The binder covers a mostly helical surface of a bacterial HTH ArsR-type domain-containing protein, along with nearby strands and loops. Hydrophobic side chains there lie among serines and several arginines.

Target sequence: MVKKQSDVCELFCYNKSKVTTLKKSMLSGKKVIGLTDIFRVLADNTRIKILFALSQGELCVCDLSHVLGLSLSAVSHQLRMLRNLRLVKYRSEGRMAFYSLDNVHIMKLVKEGIRHISK

Starting design, a 93-residue minibinder: SARAELLELIGVLWELYDNLRFGGPREKVEELLAELRRMAERAARRDAEAGRHYEALVRIYQDLLDNPGISEAEFDRRADEAERHLAEIDRLA

A model of the two together, with the target as the first chain:
């Protein structure tokens, strides 16, 4: 019984072993979507500025309002967009919330981007 | 002051959002809603328009607490609605 073949390329595979391995090890659809969502959220000048500012240390919404020249409510909205993808976290101190990057991986992502454009 | 109260409101709303969105304790959410209701009562005594926006915030987050099975997309649509009321409170302050 002959197995149906792929129809995407009419030429033989130059590196059939690697092609076969990559087909088996490709990112799941869920991971592709998740990664795409992160980059879509990062494709915004204001959110990039927030992530850079938070890479320097934690800040409250008032600090970010001054840094960005935006209203408190506008900054709060931007922080929610970042929180939905777990790019930022917060801690409470009394009635104040202080925001930071969610983890070291987000920090590295920001720094690598800066390194890339600075060369 | 009005600005200090706005900062407190943003903190309360952020905690409500985070605990409801990401599975915080129900008791914490109820405590935060009670605080938001007290803020709404104070706001209504000072300015009926501001009070109506605070009341809308209470309604939105109470509804979210009462309906934990809604989709993340619908949850975030309600949060967008709440942020429009916050923007009006910010403008009035």
């Amino acid at each position: 019984m002959v197995k149906k073949q792929s129809d995407v390329c009419e030429l033989f595979c130059y590196n059939k072993s690697k092609v076969t391995t990559l087909k088996k090890s490709m990112l799941s659809g869920k991971k592709v979507i998740g990664l795409t969502d992160i980059f879509r959220v990062l494709a915004d000048n204001t959110r990039i500025k927030i992530l850079f500012a938070l890479s320097q240390g934690e800040l409250c919404v008032c600090d970010l309002s001054h840094v960005l020249g935006l209203s408190l409510s506008a900054v709060s909205h931007q922080l929610r967009m970042l929180r939905n993808l777990r790019l930022v976290k917060y801690r409470s101190e009394g009635r104040m919330a202080f925001y930071s990057l969610d983890n070291v991986h987000i920090m590295k992502l920001v720094k690598e981007g800066i390194r890339h454009i600075s060369k | 002051s009005a600005r200090a109260e706005l900062l407190e409101l943003i903190g309360v709303l952020w905690e409500l959002y985070d605990n409801l969105r990401f599975g915080g304790p129900r008791e914490k959410v109820e405590e935060l809603l009670a605080e938001l209701r007290r803020m709404a009562e104070r706001a209504a005594r000072r300015d009926a328009e501001a009070g109506r926006h605070y009341e809308a915030l209470v309604r939105i987050y109470q509804d979210l607490l009462d309906n934990p099975g809604i989709s993340e997309a619908e949850f975030d649509r309600r949060a967008d609605e709440a942020e429009r009321h916050l923007a009006e409170i910010d403008r009035l302050a």

Every structure and effect on binding described here is computed, with no experimental measurement behind it.

At the start, binder helix 1 runs from target V61 and L72, past L79, Y90 and Y99, to R83 and N84. Binder helix 4 meets target S73, H77 and R80. Mutations always refer to the binder, and the starting design is the first lead.

## Round 1: D18F+E35R+E83F

The D18F+E35R+E83F variant is predicted to perform far worse than the current lead, and cannot be placed reliably on the target. Binder D18 and E83 normally form salt bridges with target R83 and R80, respectively, while E35 in helix 2 has no lasting contact. Losing those charge pairs is a plausible cause, though no mutation is tested alone.

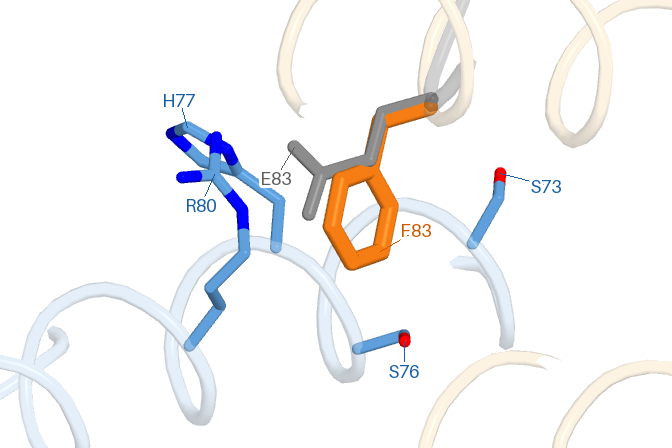
E83F beside target S73, S76, H77 and R80, with the variant laid onto the earlier pose (old side chain gray, new orange, target residues blue). Throughout, dashed lines are the polar contacts of just the one model drawn; the text counts only contacts that most of the models share.

## Round 2: R21P

R21P on the target: a large predicted impairment, with no dependable bound structure. Binder R21 only grazes target N84, so there is little direct contact to lose. Proline lacks the backbone NH a helix needs and may distort this end of helix 1.

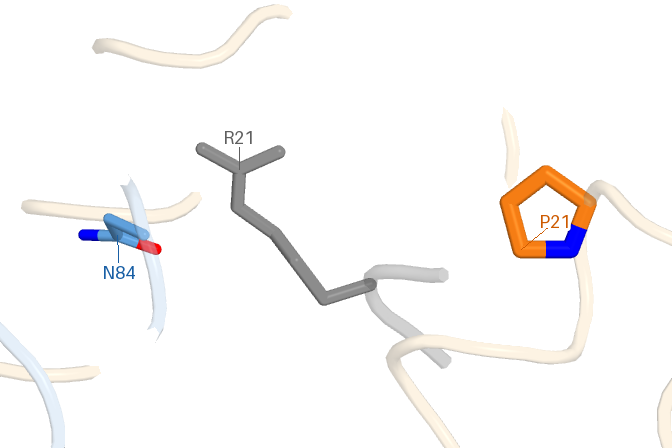
R21P near target N84, superimposed on the earlier pose.

## Round 3: D76N

The D76N variant probably binds about as well as the current lead, which stays. In helix 4, D76 forms a salt bridge with target R80, whereas neutral asparagine just brushes R80 and N84. That bridge seems dispensable, perhaps because binder D80 and E83 also pair with the arginine.

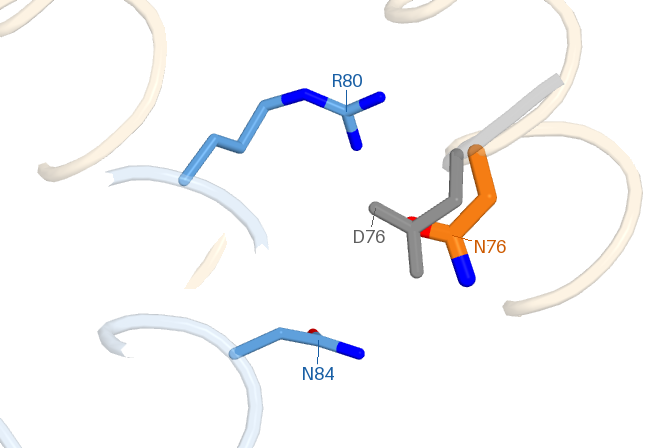
D76N beside target R80 and N84.

## Round 4: E8R

The E8R substitution sharply reduces predicted affinity and leaves the binder's placement uncertain. E8 in helix 1 rests against R95 in a target loop. Arginine puts positive charge next to positive charge, so repulsion is a likely explanation.

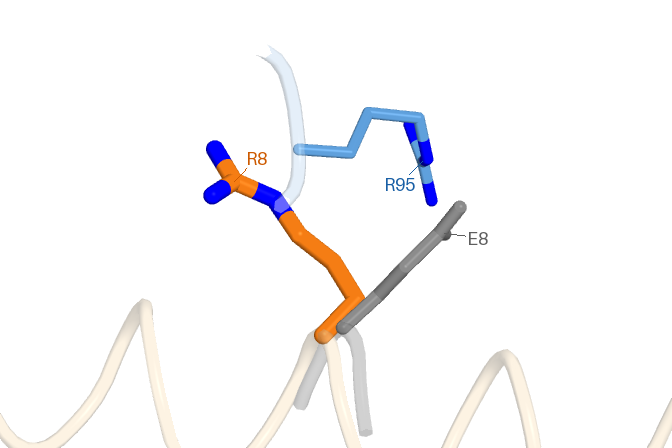
E8R beside target R95.

## Round 5: L6I+F22Y+D90G

Against the current lead, L6I+F22Y+D90G likely loses on binding by a wide margin, and no convincing complex emerges. In the lead, L6 touches target L72, F22 lies against target R83 and R86, and D90 hydrogen-bonds to the side chain and backbone of target S73. Glycine cannot keep those side-chain bonds, but the leucine's new shape or the ring's added hydroxyl could also matter.

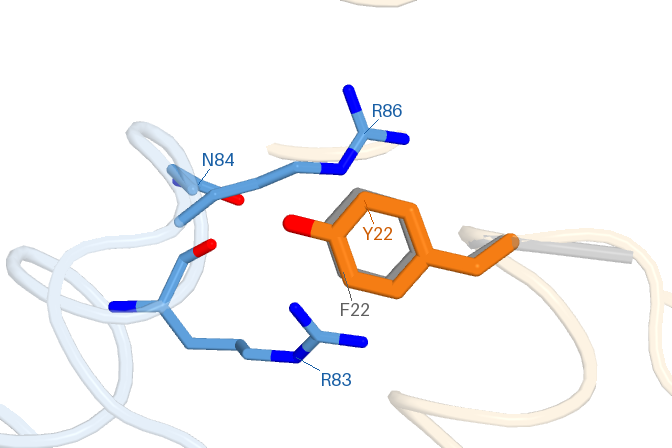
F22Y near target R83, N84 and R86, superimposed on the earlier pose.

## Round 6: Y17L

The Y17L variant is predicted to perform on par with the current lead and is not kept. Leucine retains the tyrosine's contact with target R80 but cannot make its hydrogen bond to N84. Meanwhile, binder W14 gains a hydrogen bond to target S76, and binder R21 comes close to the like-charged R80. The tyrosine hydroxyl appears nonessential, though these shifts may mask its value.

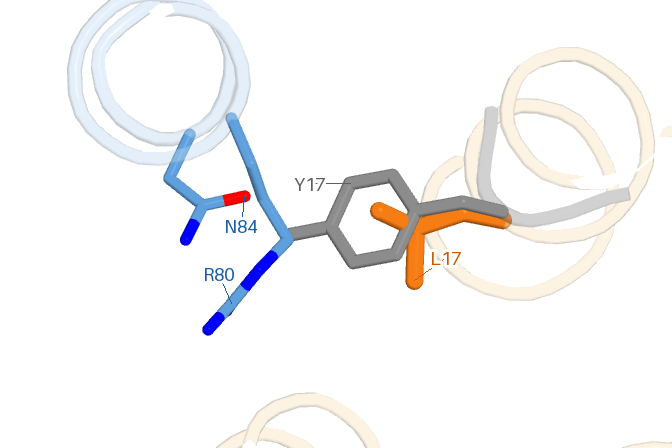
Y17L beside target R80 and N84.

## Round 7: E8Y+W14F+R21K

E8Y+W14F+R21K on the target: a predicted improvement, making it the current lead. Y8 still lies against target R95, and the smaller F14 ring keeps the tryptophan's contacts with target L79, R83, Y90 and Y99. K21 hydrogen-bonds to target N84, which arginine only skimmed.

Elsewhere, binder E5 gains a salt bridge to R95, I10 reaches target S76, and F22 reaches N84. Binder E15 and Y17 lose their hydrogen bonds to target S92 and N84, respectively. Helix 1 seems to settle differently, and no single mutation can take the credit.

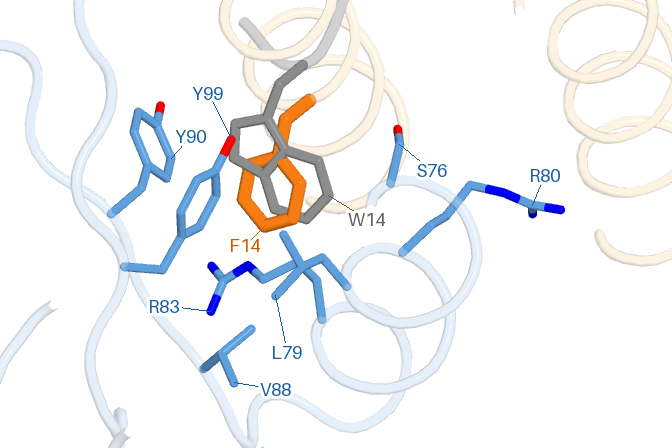
W14F among target S76, L79, R80, R83, V88, Y90 and Y99.

## Round 8: E5R

The E5R variant probably binds far worse than the current lead. The salt bridge from E5 to target R95 disappears, and arginine finds no stable partner. Binder R3 picks up contact with target L72, while binder D90 loses its hydrogen bond to the L72 backbone. As with E8R, positive charge near R95 appears unwelcome.

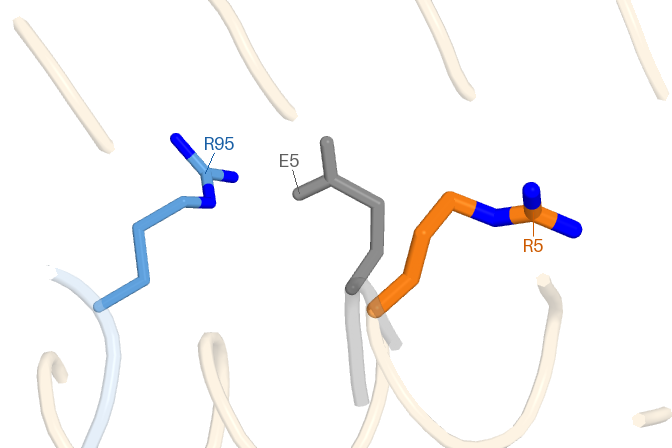
E5R near target R95.

## Round 9: E5P+F14G+K21L

The E5P+F14G+K21L combination greatly reduces predicted affinity, and its position on the target is unresolved. It removes the acid that pairs with target R95, the ring that sits among target L79, R83, Y90 and Y99, and the amine that bonds to target N84. Proline and glycine may also destabilize helix 1. Any of these could contribute.

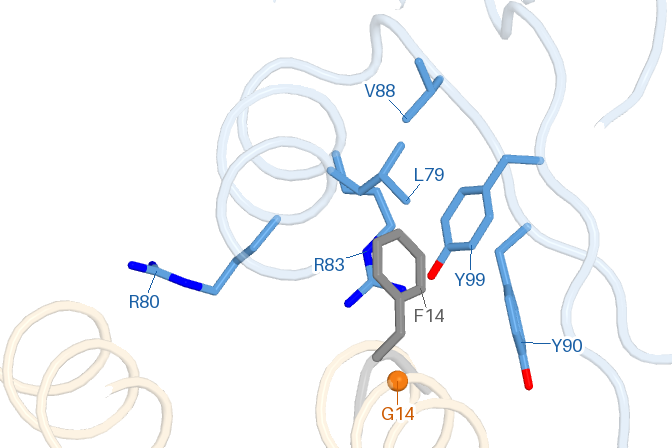
F14G among target L79, R80, R83, V88, Y90 and Y99.

## Round 10: E5S+L6P+F22L

Against the current lead, E5S+L6P+F22L likely loses heavily on binding, with no trustworthy model of the complex. Serine cannot replace the salt bridge from E5 to target R95. Proline takes the place of the leucine touching target L72 and may disrupt helix 1, while L22 lacks the flat ring that lies against target R83, N84 and R86. Their effects cannot be separated.

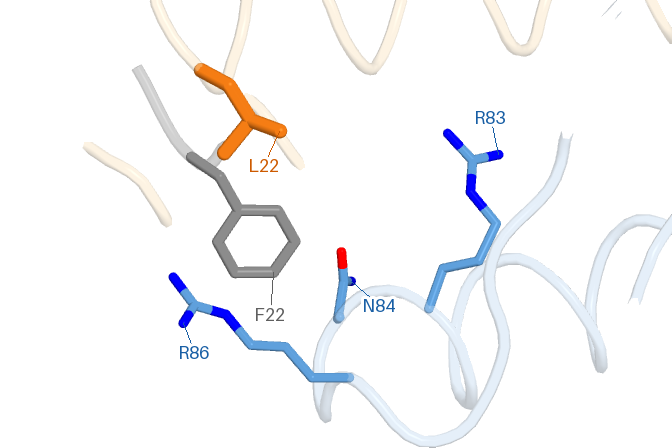
F22L beside target R83, N84 and R86.

## Round 11: E83D

The E83D variant is predicted to perform better than the current lead and replaces it. The shorter acid in helix 4 keeps its hydrogen bond and close contact with target H77 and its salt bridge to target R80, but no longer lies along that arginine. Binder Y17 regains its hydrogen bond to target N84, and binder D76 loses its bridge to R80. Aspartate may hold the same partners with less flexibility to give up, though the contacts do not clearly explain the gain.

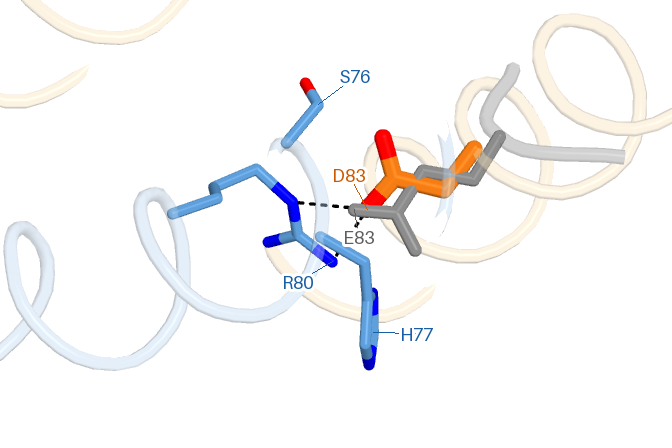
E83D beside target S76, H77 and R80.

## Round 12: I10F

I10F on the target: a predicted impairment. Phenylalanine keeps the isoleucine's contacts with target V61, L72 and S76 and also reaches S73, while binder L86 loses touch with S73. The larger ring may crowd the space between helices 1 and 4, so its extra contact brings no net benefit.

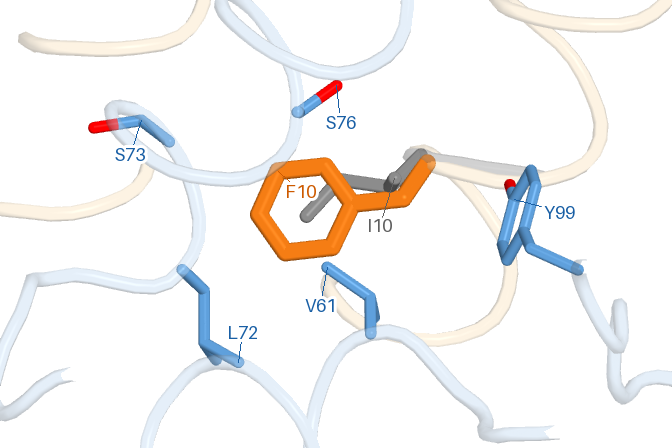
I10F among target V61, L72, S73, S76 and Y99.

## Round 13: L6F

The L6F variant probably binds far worse than the current lead, and how it would sit on the target is unclear. L6 nestles against target L72, one helical turn from binder I10. Since phenylalanine is also hydrophobic, bulk or shape is the likelier problem.

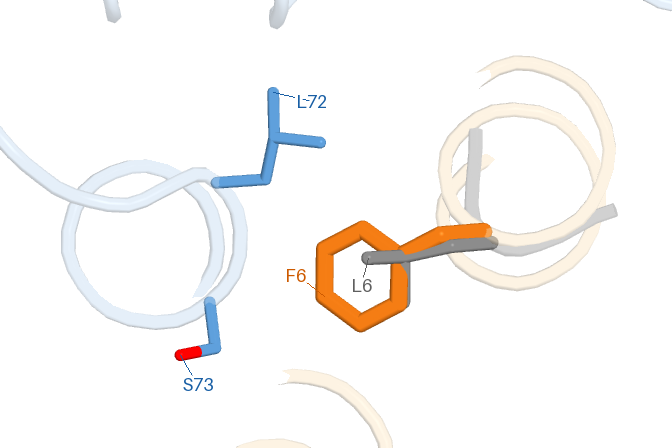
L6F near target L72 and S73, superimposed on the earlier pose.

## Round 14: E5D+D76Q+D83W

The E5D+D76Q+D83W combination strongly reduces predicted affinity. D5 preserves the salt bridge to target R95, and Q76 hydrogen-bonds to target R80 and N84, which D76 now only brushes. W83 lies against target S76, H77 and R80 and hydrogen-bonds to S76, but gives up the aspartate's hydrogen bond to H77 and salt bridge to R80.

Helix 1 contacts shift too. Binder F14 trades target R83 for S76 and R80, and the G11 backbone bonds to target Y90. Binder D18 loses contact with Y90, and F22 with N84. The bulky tryptophan may be displacing the binder, but it is not tested alone.

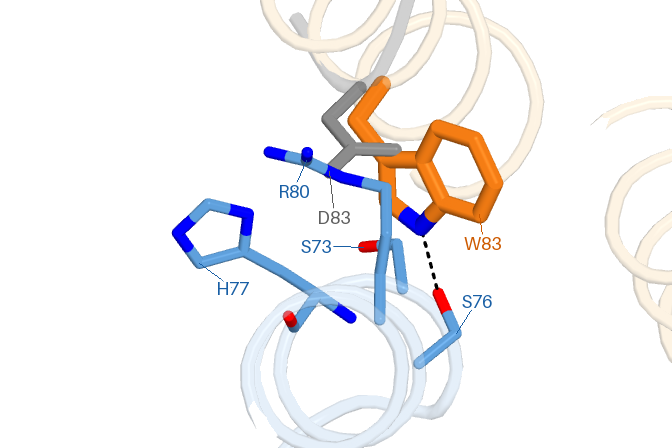
D83W beside target S73, S76, H77 and R80.

## Round 15: I10V

Against the current lead, I10V likely ties on binding, so isoleucine stays. Valine, one carbon smaller, still touches target V61 and S76 but no longer reaches L72. Taken with I10F, this suggests the site tolerates a little empty space better than extra bulk.

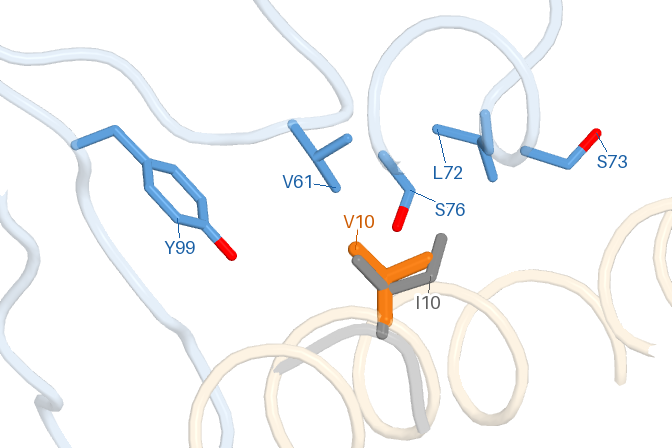
I10V among target V61, L72, S73, S76 and Y99.

## Round 16: D76Q

The D76Q variant is predicted to perform better than the current lead and is carried forward. Glutamine hydrogen-bonds to target R80 and N84, both nearly out of the aspartate's reach. Length probably matters, since the shorter amide of D76N made no such bonds in the starting design. The result also points to D83W or E5D as the source of the loss in round 14.

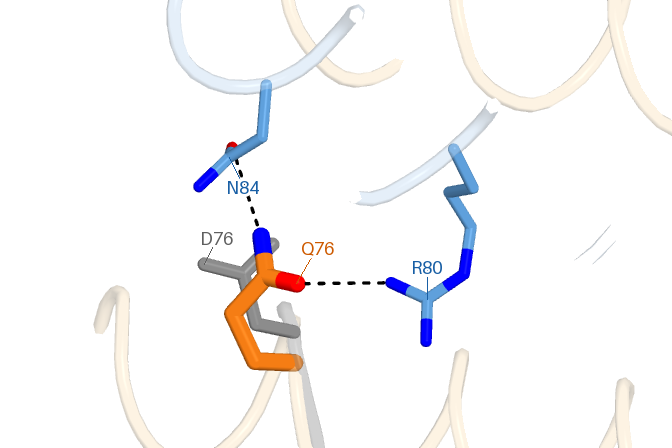
D76Q beside target R80 and N84.

## Round 17: F22M

F22M on the target: a large predicted impairment. Phenylalanine lies against target R83, N84 and R86, whereas methionine keeps only R86. A flexible chain seems a poor substitute for a broad ring, which can cover the flat, charged ends of arginines.

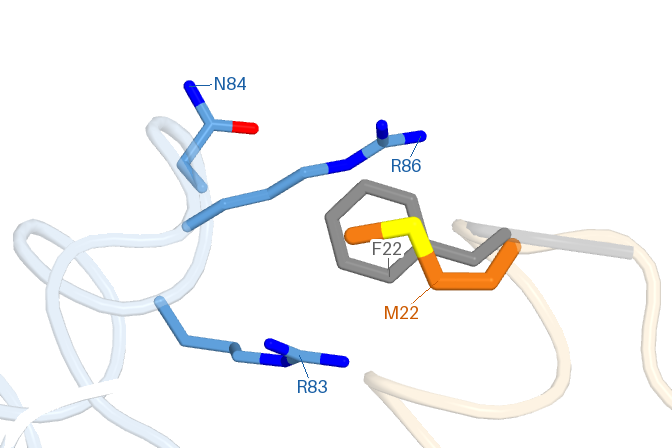
F22M beside target R83, N84 and R86.

## The resulting design

The best design carries E8Y+W14F+R21K+D76Q+E83D. It is predicted to bind far better than the starting design, and its interface is modelled with confidence.

Final sequence: SARAELLYLIGVLFELYDNLKFGGPREKVEELLAELRRMAERAARRDAEAGRHYEALVRIYQDLLDNPGISEAEFQRRADEADRHLAEIDRLA

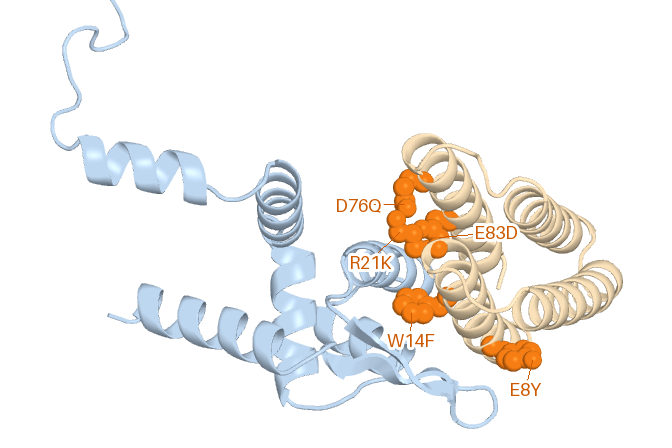
The whole final complex, with the target pale blue, the binder pale orange and side chains that differ from the start as orange spheres.

## What the target wants

Along binder helix 1, the predictions favor modestly sized aliphatic side chains near target V61 and L72: leucine at 6, and isoleucine or valine at 10. They support an aromatic ring at 14 among target L79, R83, Y90 and Y99, and phenylalanine at 22 against R83, N84 and R86. Binder E5 pairs with target R95 and D18 with target R83. Y8, F14 and K21 are favored as a set.

On helix 4, they favor aspartate at 83 for target H77 and R80, and glutamine at 76 to reach R80 and N84. Binder D80 also pairs with R80, and D90 bonds to target S73, though neither is tested alone.

The predictions disfavor arginine at 5 or 8 near target R95, phenylalanine at 6 or 10, methionine at 22 and proline in helix 1. Large aromatics at 83 also look risky, although they appear only alongside other mutations.